# A nanobody against a putative Tequintavirus endonuclease

A tyrosine on a helix near the N terminus is the landmark of this site, with the binder's CDR3 loop lying against both its side chain and its backbone. It belongs to the target, a putative endonuclease from Tequintavirus, of which the sequence here may be a single domain. Every structure and binding outcome below is a computer prediction, and none comes from experiment.

Target sequence: MGKYKEMDYDLFNHYFYYDETSKTSLRWKVNKGRVRKDTVAGTYYSQGYYIVRLNKECYLVHRVVWLLLHGEIDSNLMIDHIDRNKLNNKGDNLRQVTQAENNKNRPSQYKKKVN

Starting nanobody (VHH): EVQLLESGGGLVQAGDSLRLSCAASGRTFSNYNMGWFRQAPGKEREFVAAINIIGSSTYYADSVKGRFTISRDNAKNTVYLQMNSLKPEDTAIYYCAASDISYRRIASGELGDTYWGQGTQVTVSS

A model of the two together, with the target as the first chain:
Amino acid sequence: MGKYKEMDYDLFNHYFYYDETSKTSLRWKVNKGRVRKDTVAGTYYSQGYYIVRLNKECYLVHRVVWLLLHGEIDSNLMIDHIDRNKLNNKGDNLRQVTQAENNKNRPSQYKKKVN
Amino acid sequence: EVQLLESGGGLVQAGDSLRLSCAASGRTFSNYNMGWFRQAPGKEREFVAAINIIGSSTYYADSVKGRFTISRDNAKNTVYLQMNSLKPEDTAIYYCAASDISYRRIASGELGDTYWGQGTQVTVSS
Repeated sequence: MGKYKEMDYDLFNHYFYYDETSKTSLRWKVNKGRVRKDTVAGTYYSQGYYIVRLNKECYLVHRVVWLLLHGEIDSNLMIDHIDRNKLNNKGDNLRQVTQAENNKNRPSQYKKKVN
Repeated sequence: EVQLLESGGGLVQAGDSLRLSCAASGRTFSNYNMGWFRQAPGKEREFVAAINIIGSSTYYADSVKGRFTISRDNAKNTVYLQMNSLKPEDTAIYYCAASDISYRRIASGELGDTYWGQGTQVTVSS
């Protein structure tokens, strides 16, 4: 089992799309409950990231963005912000870390799980 | 709906270069992965090249690697195919495609919800 929950590309590609005009870089592709198509996806999380809920799970918006732009994401590796601004999820500001870099960073055991 | 219009095709000699353009109508161009396909007479349509939404990743068929370059300009709603060192076997109708699935899946032959241009003819004489 990886550091993050496996993310099904088809599921996320059904609900979300990448859009640089969104402050989170993410928008809803379809209506879901009270959420309306084309509105900004993701809300501020107290640890300085945007998160979004889907099917009772919380996901880091930058990981959703990575998945949509690249078609896949390694559940064992972090996605990092190049400019160190955790709220800037534009695709050119994201990188998947190397295994060596990832091995130096351990997830918190005490925080709410966010994927 | 997205409408795509290819241009830049023509008749050239082996070894020449051509640059194809694909202009997209609508504000949604920057939300699509883009690709080029081609179809020679009597053959199935085959993948040529693909590029992701932001232009940061590309993929090429083995037959064109090192000779062709896909690029995009999202401000102009346009995708390009620079074709260098053209060979007679590159003769085909070239189609632009826009898809909401990843460029990697386009390259593997999955098409999803895909919009196609009408094509532009490239003919390479020996």

Residues are numbered sequentially along each chain, without an antibody numbering scheme. On the target, Tyr9 shares its helix with Asp10 and Asn13. Nearby are a strand carrying Tyr17 and Tyr18, a loop bearing Lys29, and a helix that ends in Leu68, Leu69 and His70 before running into Gly71 and Glu72.

Substitutions are always in the binder. Each design is built on and compared with the parent, meaning the best design so far, which at first is the starting nanobody.

## The margins of the site

Design 1 combines N31I, I54V and D100P. In the parent, Asn31 of CDR1 rests on the target's Tyr17 and hydrogen bonds to the Tyr18 backbone, while Ile54 of CDR2 lies against the target's Tyr18, Leu69 and Gly91. Asp100 of CDR3 forms a salt bridge with the target's Lys29 and a backbone hydrogen bond to Asn13.

Computed binding goes down sharply, and the model cannot place the binder with confidence. Proline has neither a charge nor a backbone NH, and valine has less reach than isoleucine. Either could matter, but simultaneous changes cannot be blamed separately.

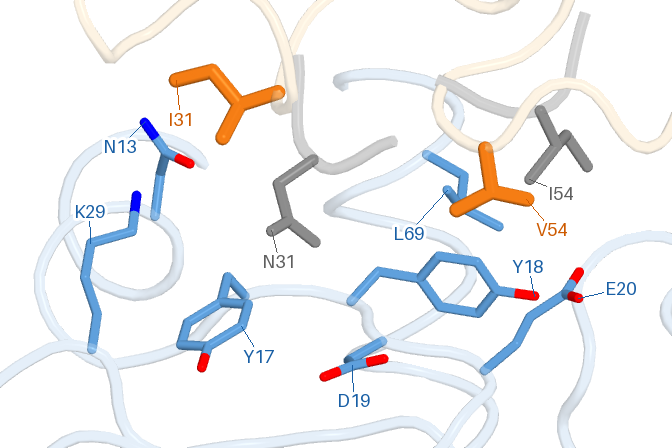
I54V and N31I are shown near the target's Tyr17, Tyr18 and Leu69, with old side chains in gray, new ones in orange and target residues in blue. These views use one predicted model apiece and draw its polar contacts as dashes; the description keeps to bonds found in a majority of the models.

Design 2 makes N31L and replaces two CDR3 arginines through R104Y and R105G. Asn31 sits at the target's strand, Arg104 pairs with the target's Glu72, and Arg105 lies on Tyr9 while pairing with Asp10. The result is a large drop in computed binding, with no reliable pose. A likely cause is that neither tyrosine nor glycine supplies the positive charge that complements these acidic residues.

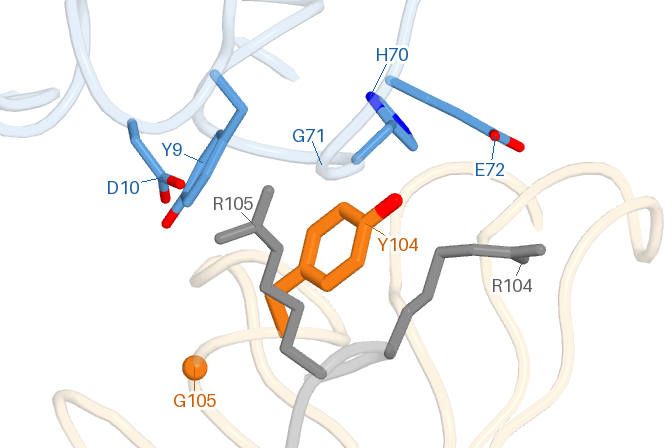
R104Y and R105G are shown with the target's Tyr9, Asp10 and Glu72.

In design 3, D100V replaces the partner of the target's Lys29, and Y103I replaces a ring that rests on the target's His70. Computed binding falls steeply, leaving the binder's position uncertain. Valine, like proline earlier, cannot form a salt bridge, which suggests that the charge at position 100 matters. The loss of the ring may also contribute.

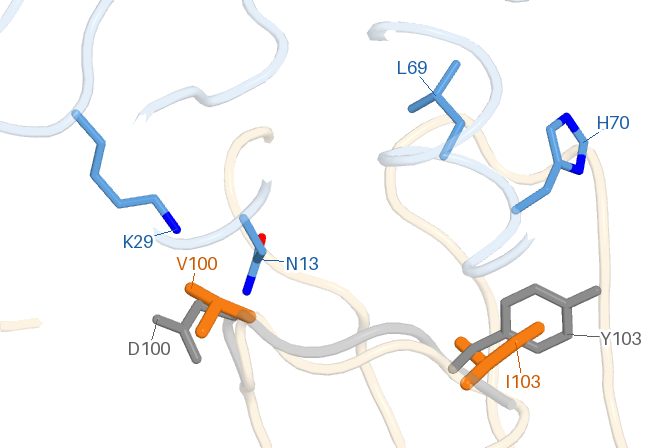
D100V and Y103I are laid onto the parent's pose beside the target's Asn13, Lys29 and His70.

## CDR2 and the surface around Leu69

Design 4 carries I54L, S56A and S57P. Ile54 spans the target's Tyr18, Leu69 and Gly91, whereas the two serines only graze His70. Computed binding goes far down, and no convincing complex emerges. Leucine matches isoleucine in size but branches at a different carbon, so it may fit less well. Proline could also distort the loop by restricting its backbone.

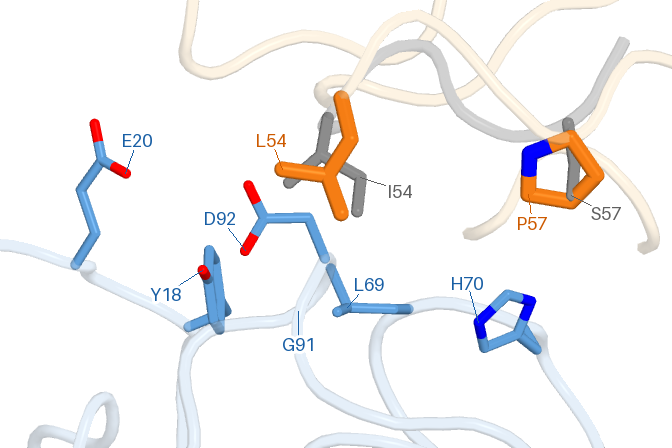
I54L and S57P are shown with the target's Tyr18, Leu69, His70 and Gly91.

Design 5 puts I54F at the same nonpolar contact and adds I101L, where the parent's isoleucine just brushes the target's Tyr9 and Asn13. Again computed binding is much lower and the pose is unresolved. Since Ile101 makes so little contact, the ring at position 54 is the stronger suspect. This spot may need a particular shape as well as a hydrophobic side chain.

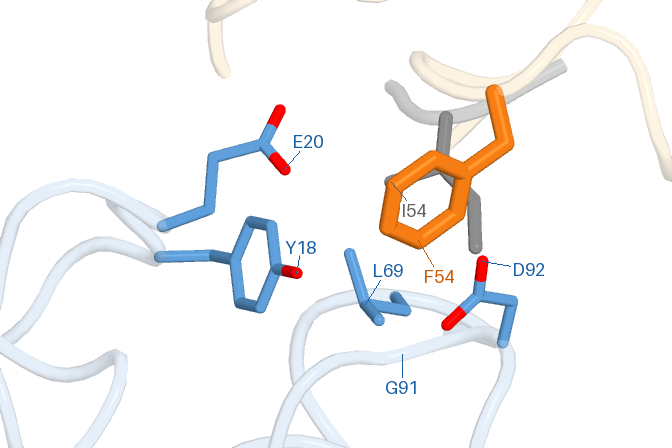
I54F is shown among the target's Tyr18, Leu69 and Gly91.

Design 6 pairs N31K with I53Y, replacing the asparagine at the target's Tyr17 and Tyr18 and an isoleucine that leans on the target's Leu69. A large fall in computed binding follows, without a dependable pose. Tyrosine may be too bulky beside Leu69, although the long, charged lysine could equally be responsible.

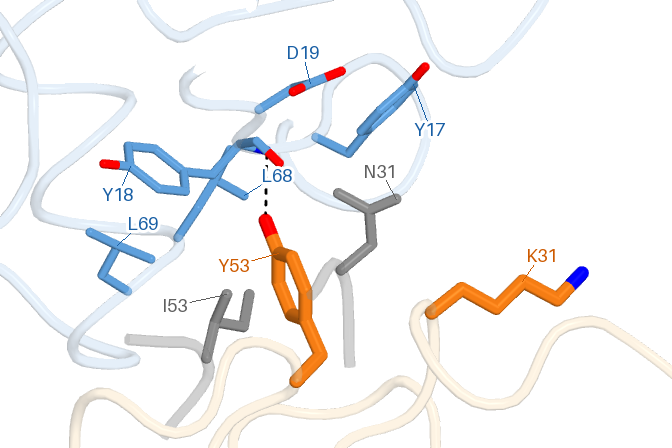
I53Y and N31K are shown with the target's Tyr17, Tyr18, Leu68 and Leu69.

## CDR3 along Tyr9

Design 7 introduces I101W and S102L. Ile101 lies at the fringe of the target's Tyr9 and Asn13, while Ser102 sits against Tyr9 and shares a backbone hydrogen bond with it. Computed binding drops heavily, and the model finds no clear placement. Two larger hydrophobic side chains may crowd a stretch where the loop approaches the helix closely.

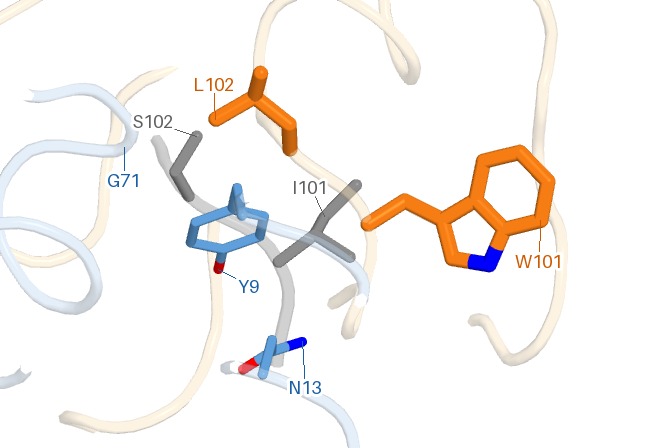
S102L and I101W are shown beside the target's Tyr9, Asn13 and Gly71.

Design 8 changes those same residues through I101Q and S102N, and adds R104K at the arginine that lies against and pairs with the target's Glu72. Computed binding goes up, and this design becomes the parent.

Asn102 keeps the contacts with Tyr9, extends to the target's Gly71 and hydrogen bonds to the Leu69 backbone. Lys104 preserves the salt bridge with less packing, Gln101 remains peripheral, and the binder's Ile53 now also meets the target's Tyr18. Asparagine plausibly helps because its amide can reach backbone groups at the end of a helix, tying that helix to the Tyr9 contact. Its share of the gain is not isolated, however.

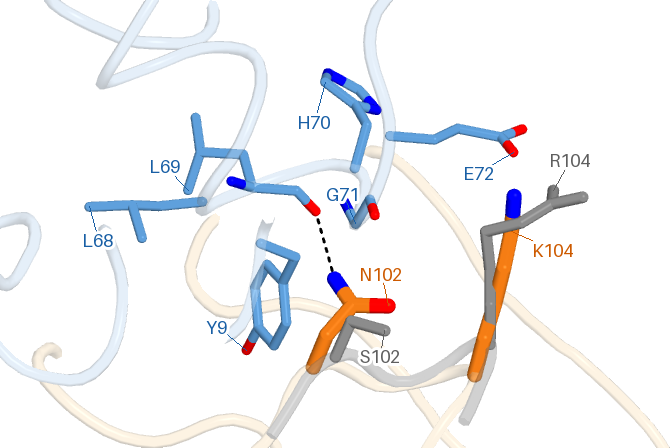
S102N and R104K are shown with the target's Tyr9, Leu69, Gly71 and Glu72.

Design 9 consists of N31I, Q101R and N102A. In the new parent, Asn31 hydrogen bonds to the target's Tyr18 backbone, Gln101 skims Tyr9 and Asn13, and Asn102 links Tyr9 with Leu69 and Gly71. Computed binding is essentially unchanged, so the parent stays.

Ile31 trades the hydrogen bond for packing on the target's Tyr17 and Asp19. Arg101 lies on Tyr9 and pairs with Asp10, while Ala102 holds Tyr9 but loses Leu69 and Gly71. The binder's Glu110 also comes near the like charge of Asp10. These gains and losses may cancel. Since N31I is tolerated here, the other substitutions in design 1 look more likely to explain that result.

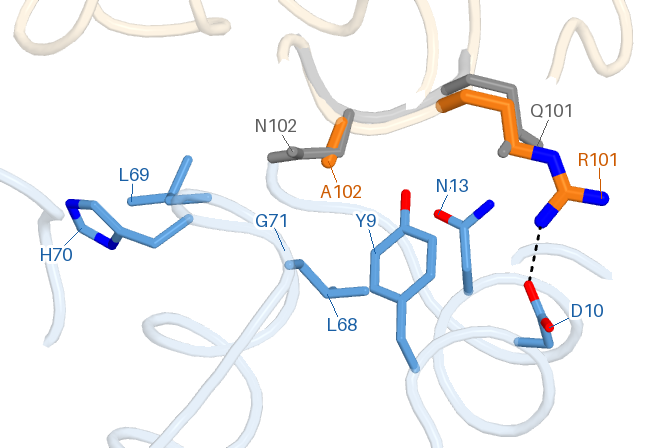
N102A and Q101R are shown with the target's Tyr9, Asp10, Leu69 and Gly71.

## Across Tyr18, Leu69 and His70

Design 10 makes N31V and I53A. Asn31 supplies the hydrogen bond to the target's Tyr18 backbone, and Ile53 packs against Tyr18 and Leu69. Computed binding goes down by a wide margin.

Val31 settles on the target's Tyr17 and Asp19, much as isoleucine did, but Ala53 scarcely reaches Leu69. The likelier cause is therefore position 53, where a lone methyl group leaves the nonpolar surface poorly covered.

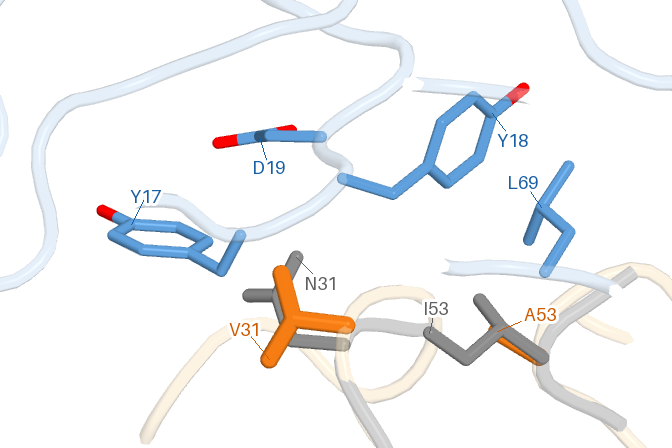
N31V and I53A are shown with the target's Tyr17, Tyr18, Asp19 and Leu69.

Design 11 replaces that same Ile53 through I53P and adds S57G, removing a serine that in this parent hydrogen bonds to the target's His70. Computed binding rises, and both substitutions pass into the new parent.

Pro53 stays against Leu69, while Gly57 makes no lasting contact. Elsewhere, the binder's Gln101 gains a hydrogen bond to Tyr9, Lys104 gains one to the His70 backbone, and Asn31 packs on Asp19 but gives up its bond to Tyr18. The binder's Ile54 eases off Leu69, and Tyr103 off His70. Proline may stiffen CDR2 while retaining a nonpolar contact, and glycine may ease the turn, together letting the binder sit slightly differently.

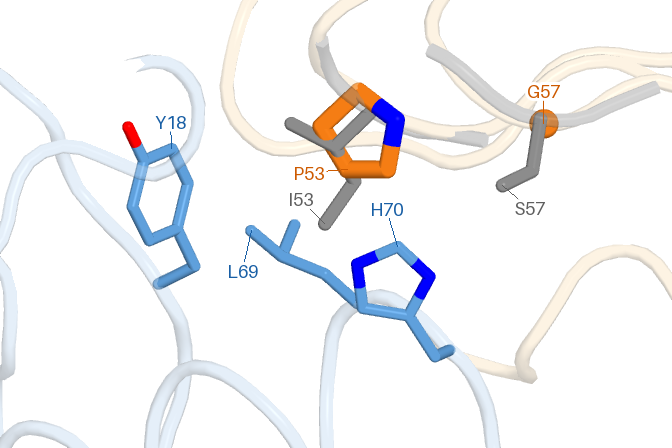
I53P and S57G are shown with the target's Tyr18, Leu69 and His70.

Design 12 carries P53F and Y103F. Pro53 rests on the target's Leu69, which Tyr103 now only brushes. This time computed binding goes steeply down.

Phe53 covers the target's Tyr18, Leu68 and Leu69, the binder's Ile54 regains Leu69, and Phe103 remains marginal. Yet the binder's Asn52 loses its hydrogen bond to the Leu69 backbone, Gln101 loses its bond to Tyr9, and Asn31 leaves Asp19. The ring at position 53 probably displaces its neighbors, as tyrosine may have done in design 6. Extra packing in one place can come at the expense of the fit elsewhere.

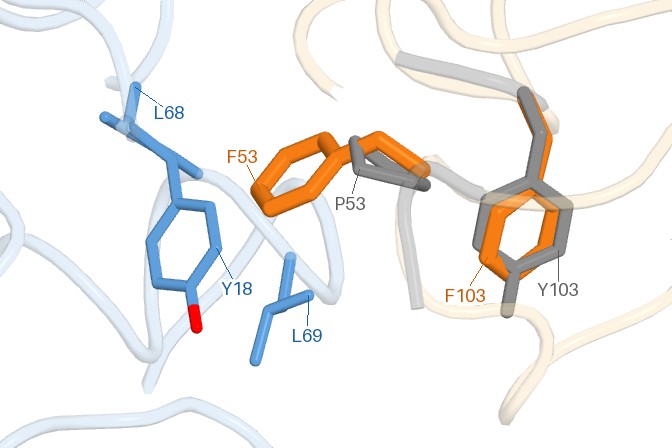
P53F and Y103F are shown with the target's Tyr18, Leu68 and Leu69.

In design 13, N52L replaces the asparagine bonded to the target's Leu69 backbone, and S56H enlarges a residue at the edge of His70. Computed binding is far lower, with no trustworthy pose. A leucine side chain cannot hydrogen bond, which may leave that backbone without a partner. Histidine might also crowd the loop.

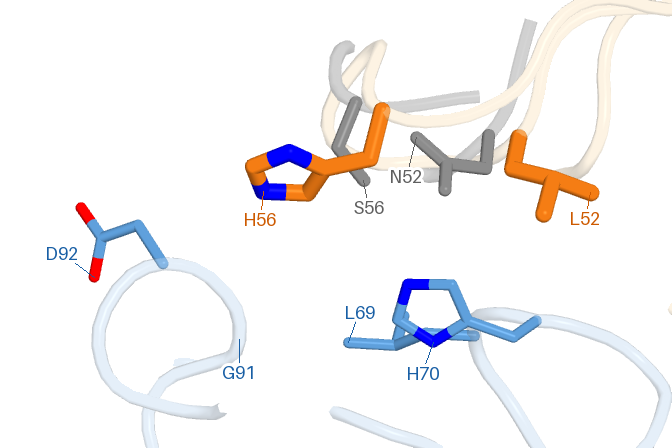
N52L and S56H are shown with the target's Leu69, His70, Gly91 and Asp92.

## The acidic residues Asp10 and Glu72

Design 14 combines S30Y, S56D and R105F. The serines lightly touch the target's Glu20 and His70, respectively, while Arg105 lies on Tyr9 and pairs with Asp10. Computed binding falls a long way, and the model settles on no firm arrangement. Phenylalanine could still pack against a tyrosine, but like glycine in design 2 it cannot pair with Asp10. The lost charge is a reasonable, though unproven, explanation.

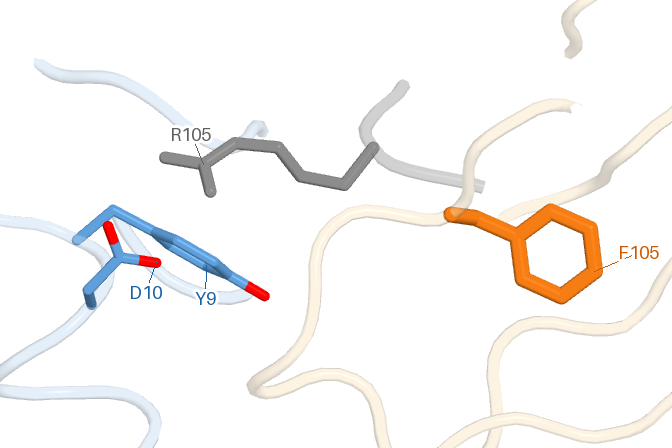
R105F is laid onto the parent's pose next to the target's Tyr9 and Asp10.

Design 15 makes N52F, P53F and K104N. Asn52 and Pro53 both engage the target's Leu69, and Lys104 bonds to the His70 backbone and pairs with Glu72. The drop in computed binding is large, and the pose is indeterminate. Adjacent rings may overfill the space by Leu69, while the side chains needed for the hydrogen bond at position 52 and the salt bridge at 104 are both gone.

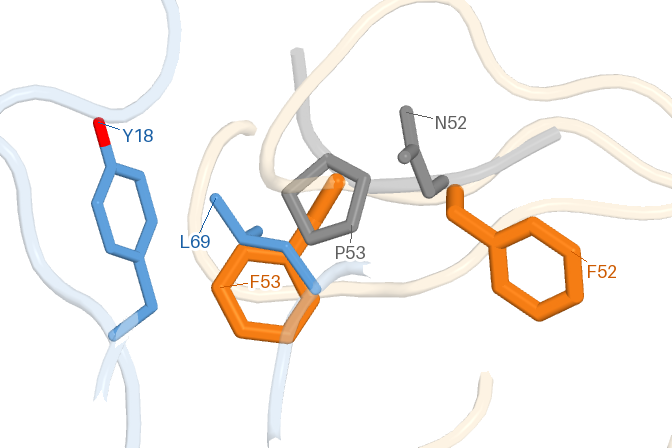
P53F and N52F are laid onto the parent's pose beside the target's Tyr18 and Leu69.

Design 16 brings Y103E, at a slight contact with the target's Leu69, together with K104Y, at the lysine that holds His70 and Glu72. Computed binding goes down markedly.

Glu103 stays peripheral, and Tyr104 merely grazes His70, with neither the salt bridge nor the hydrogen bond. The binder's Asn102 also loses its bond to the Leu69 backbone. Together with designs 2 and 15, this suggests that position 104 needs a positive charge. A new glutamate in the neighborhood of Glu72 may add to the cost.

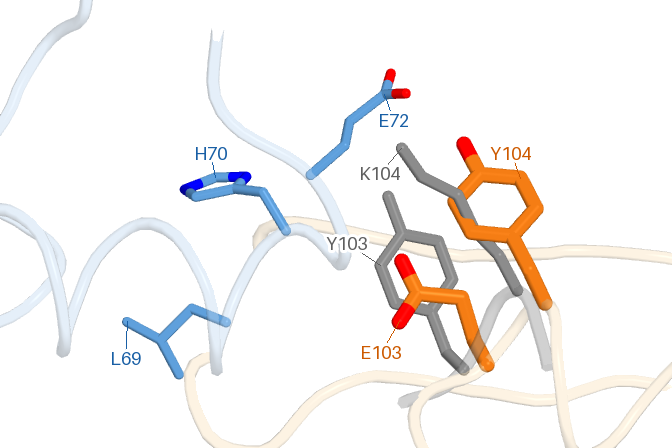
K104Y and Y103E are shown with the target's Leu69, His70 and Glu72.

## CDR1 and the Tyr17 strand

Design 17 pairs N31V with S108R. Asn31 now packs on the target's Tyr17 and Asp19 without its original hydrogen bond, and Ser108 of CDR3 has no persistent contact. Computed binding goes up, making this design the parent.

Val31 touches the same residues, and Arg108 makes no stable contact either, so the contacts do not explain the gain. Valine may suit a position that now serves only for packing, or arginine may be drawn from a distance to the site's acidic residues. The return of N31V in an improved design also supports I53A as the main cost in design 10.

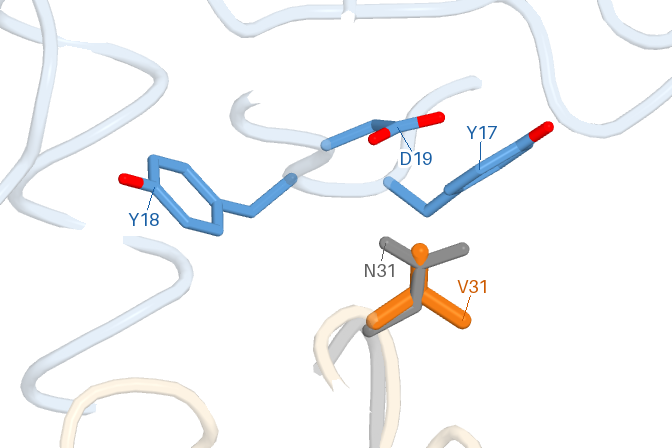
N31V is shown with the target's Tyr17, Tyr18 and Asp19.

Design 18 makes S30G and I54K. Ser30 brushes the target's Glu20, and Ile54 sits against Tyr18 and Gly91. Computed binding declines sharply, and the binder has no well-defined position. Lysine brings a charge to a packing contact and, like valine, leucine and phenylalanine, lacks isoleucine's exact shape. Glycine may also loosen CDR1.

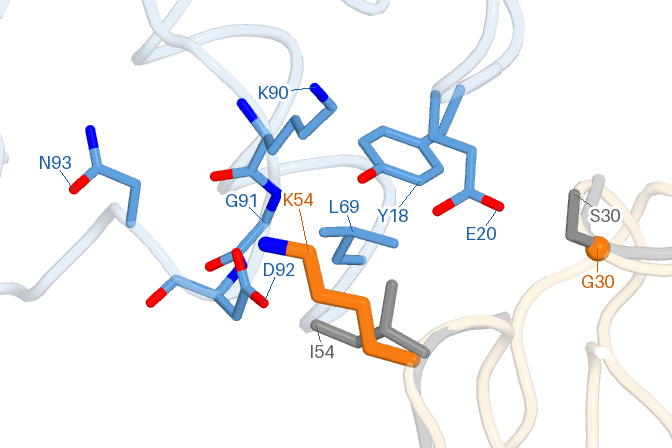
I54K and S30G are laid onto the parent's pose near the target's Tyr18, Glu20 and Gly91.

## The whole interface

Design 17 is the best overall, carrying N31V, I53P, S57G, I101Q, S102N, R104K and S108R. Its computed binding is far above that of the starting nanobody, and its interface is predicted with confidence.

Final sequence: EVQLLESGGGLVQAGDSLRLSCAASGRTFSVYNMGWFRQAPGKEREFVAAINPIGSGTYYADSVKGRFTISRDNAKNTVYLQMNSLKPEDTAIYYCAASDQNYKRIARGELGDTYWGQGTQVTVSS

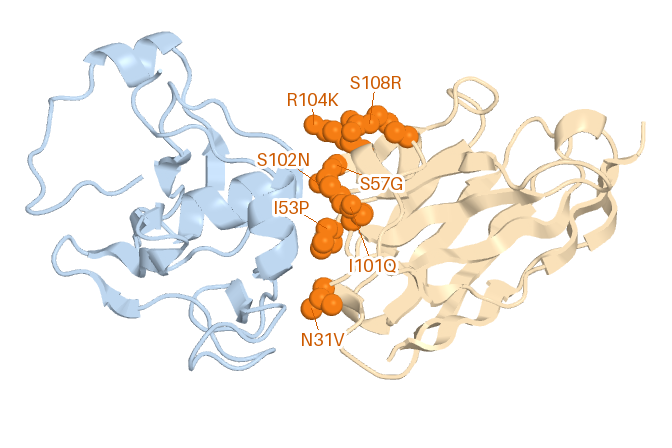
The final complex is shown with the target in pale blue, the binder in pale orange and the side chains that differ from the start as orange spheres.

Because every design changes several residues, the preferences at single positions are inferences. In CDR3, the predictions favor charges that complement the target: Asp100 opposite Lys29, lysine or arginine at 104 opposite Glu72, and Arg105 opposite Asp10. Between them, they favor polar amides. The binder's Gln101 hydrogen bonds to Tyr9, and Asn102 packs on Tyr9 and Gly71 while bonding to the backbones of Leu68 and Leu69.

In CDR2, the predictions favor Asn52 for the target's Leu69 backbone, a compact proline at 53 against Leu69, and isoleucine at 54 against Tyr18 and Gly91. In CDR1, a branched nonpolar residue such as Val31 suits the target's Tyr17 and Asp19. The binder's Gly57 and Arg108 accompany gains without making steady contacts.

The changes to avoid, by these predictions, are removing the charge at binder positions 100, 104 or 105, putting a hydrophobic residue at 52, using alanine or an aromatic ring at 53, replacing Ile54, and crowding 101 and 102 with large hydrophobic side chains.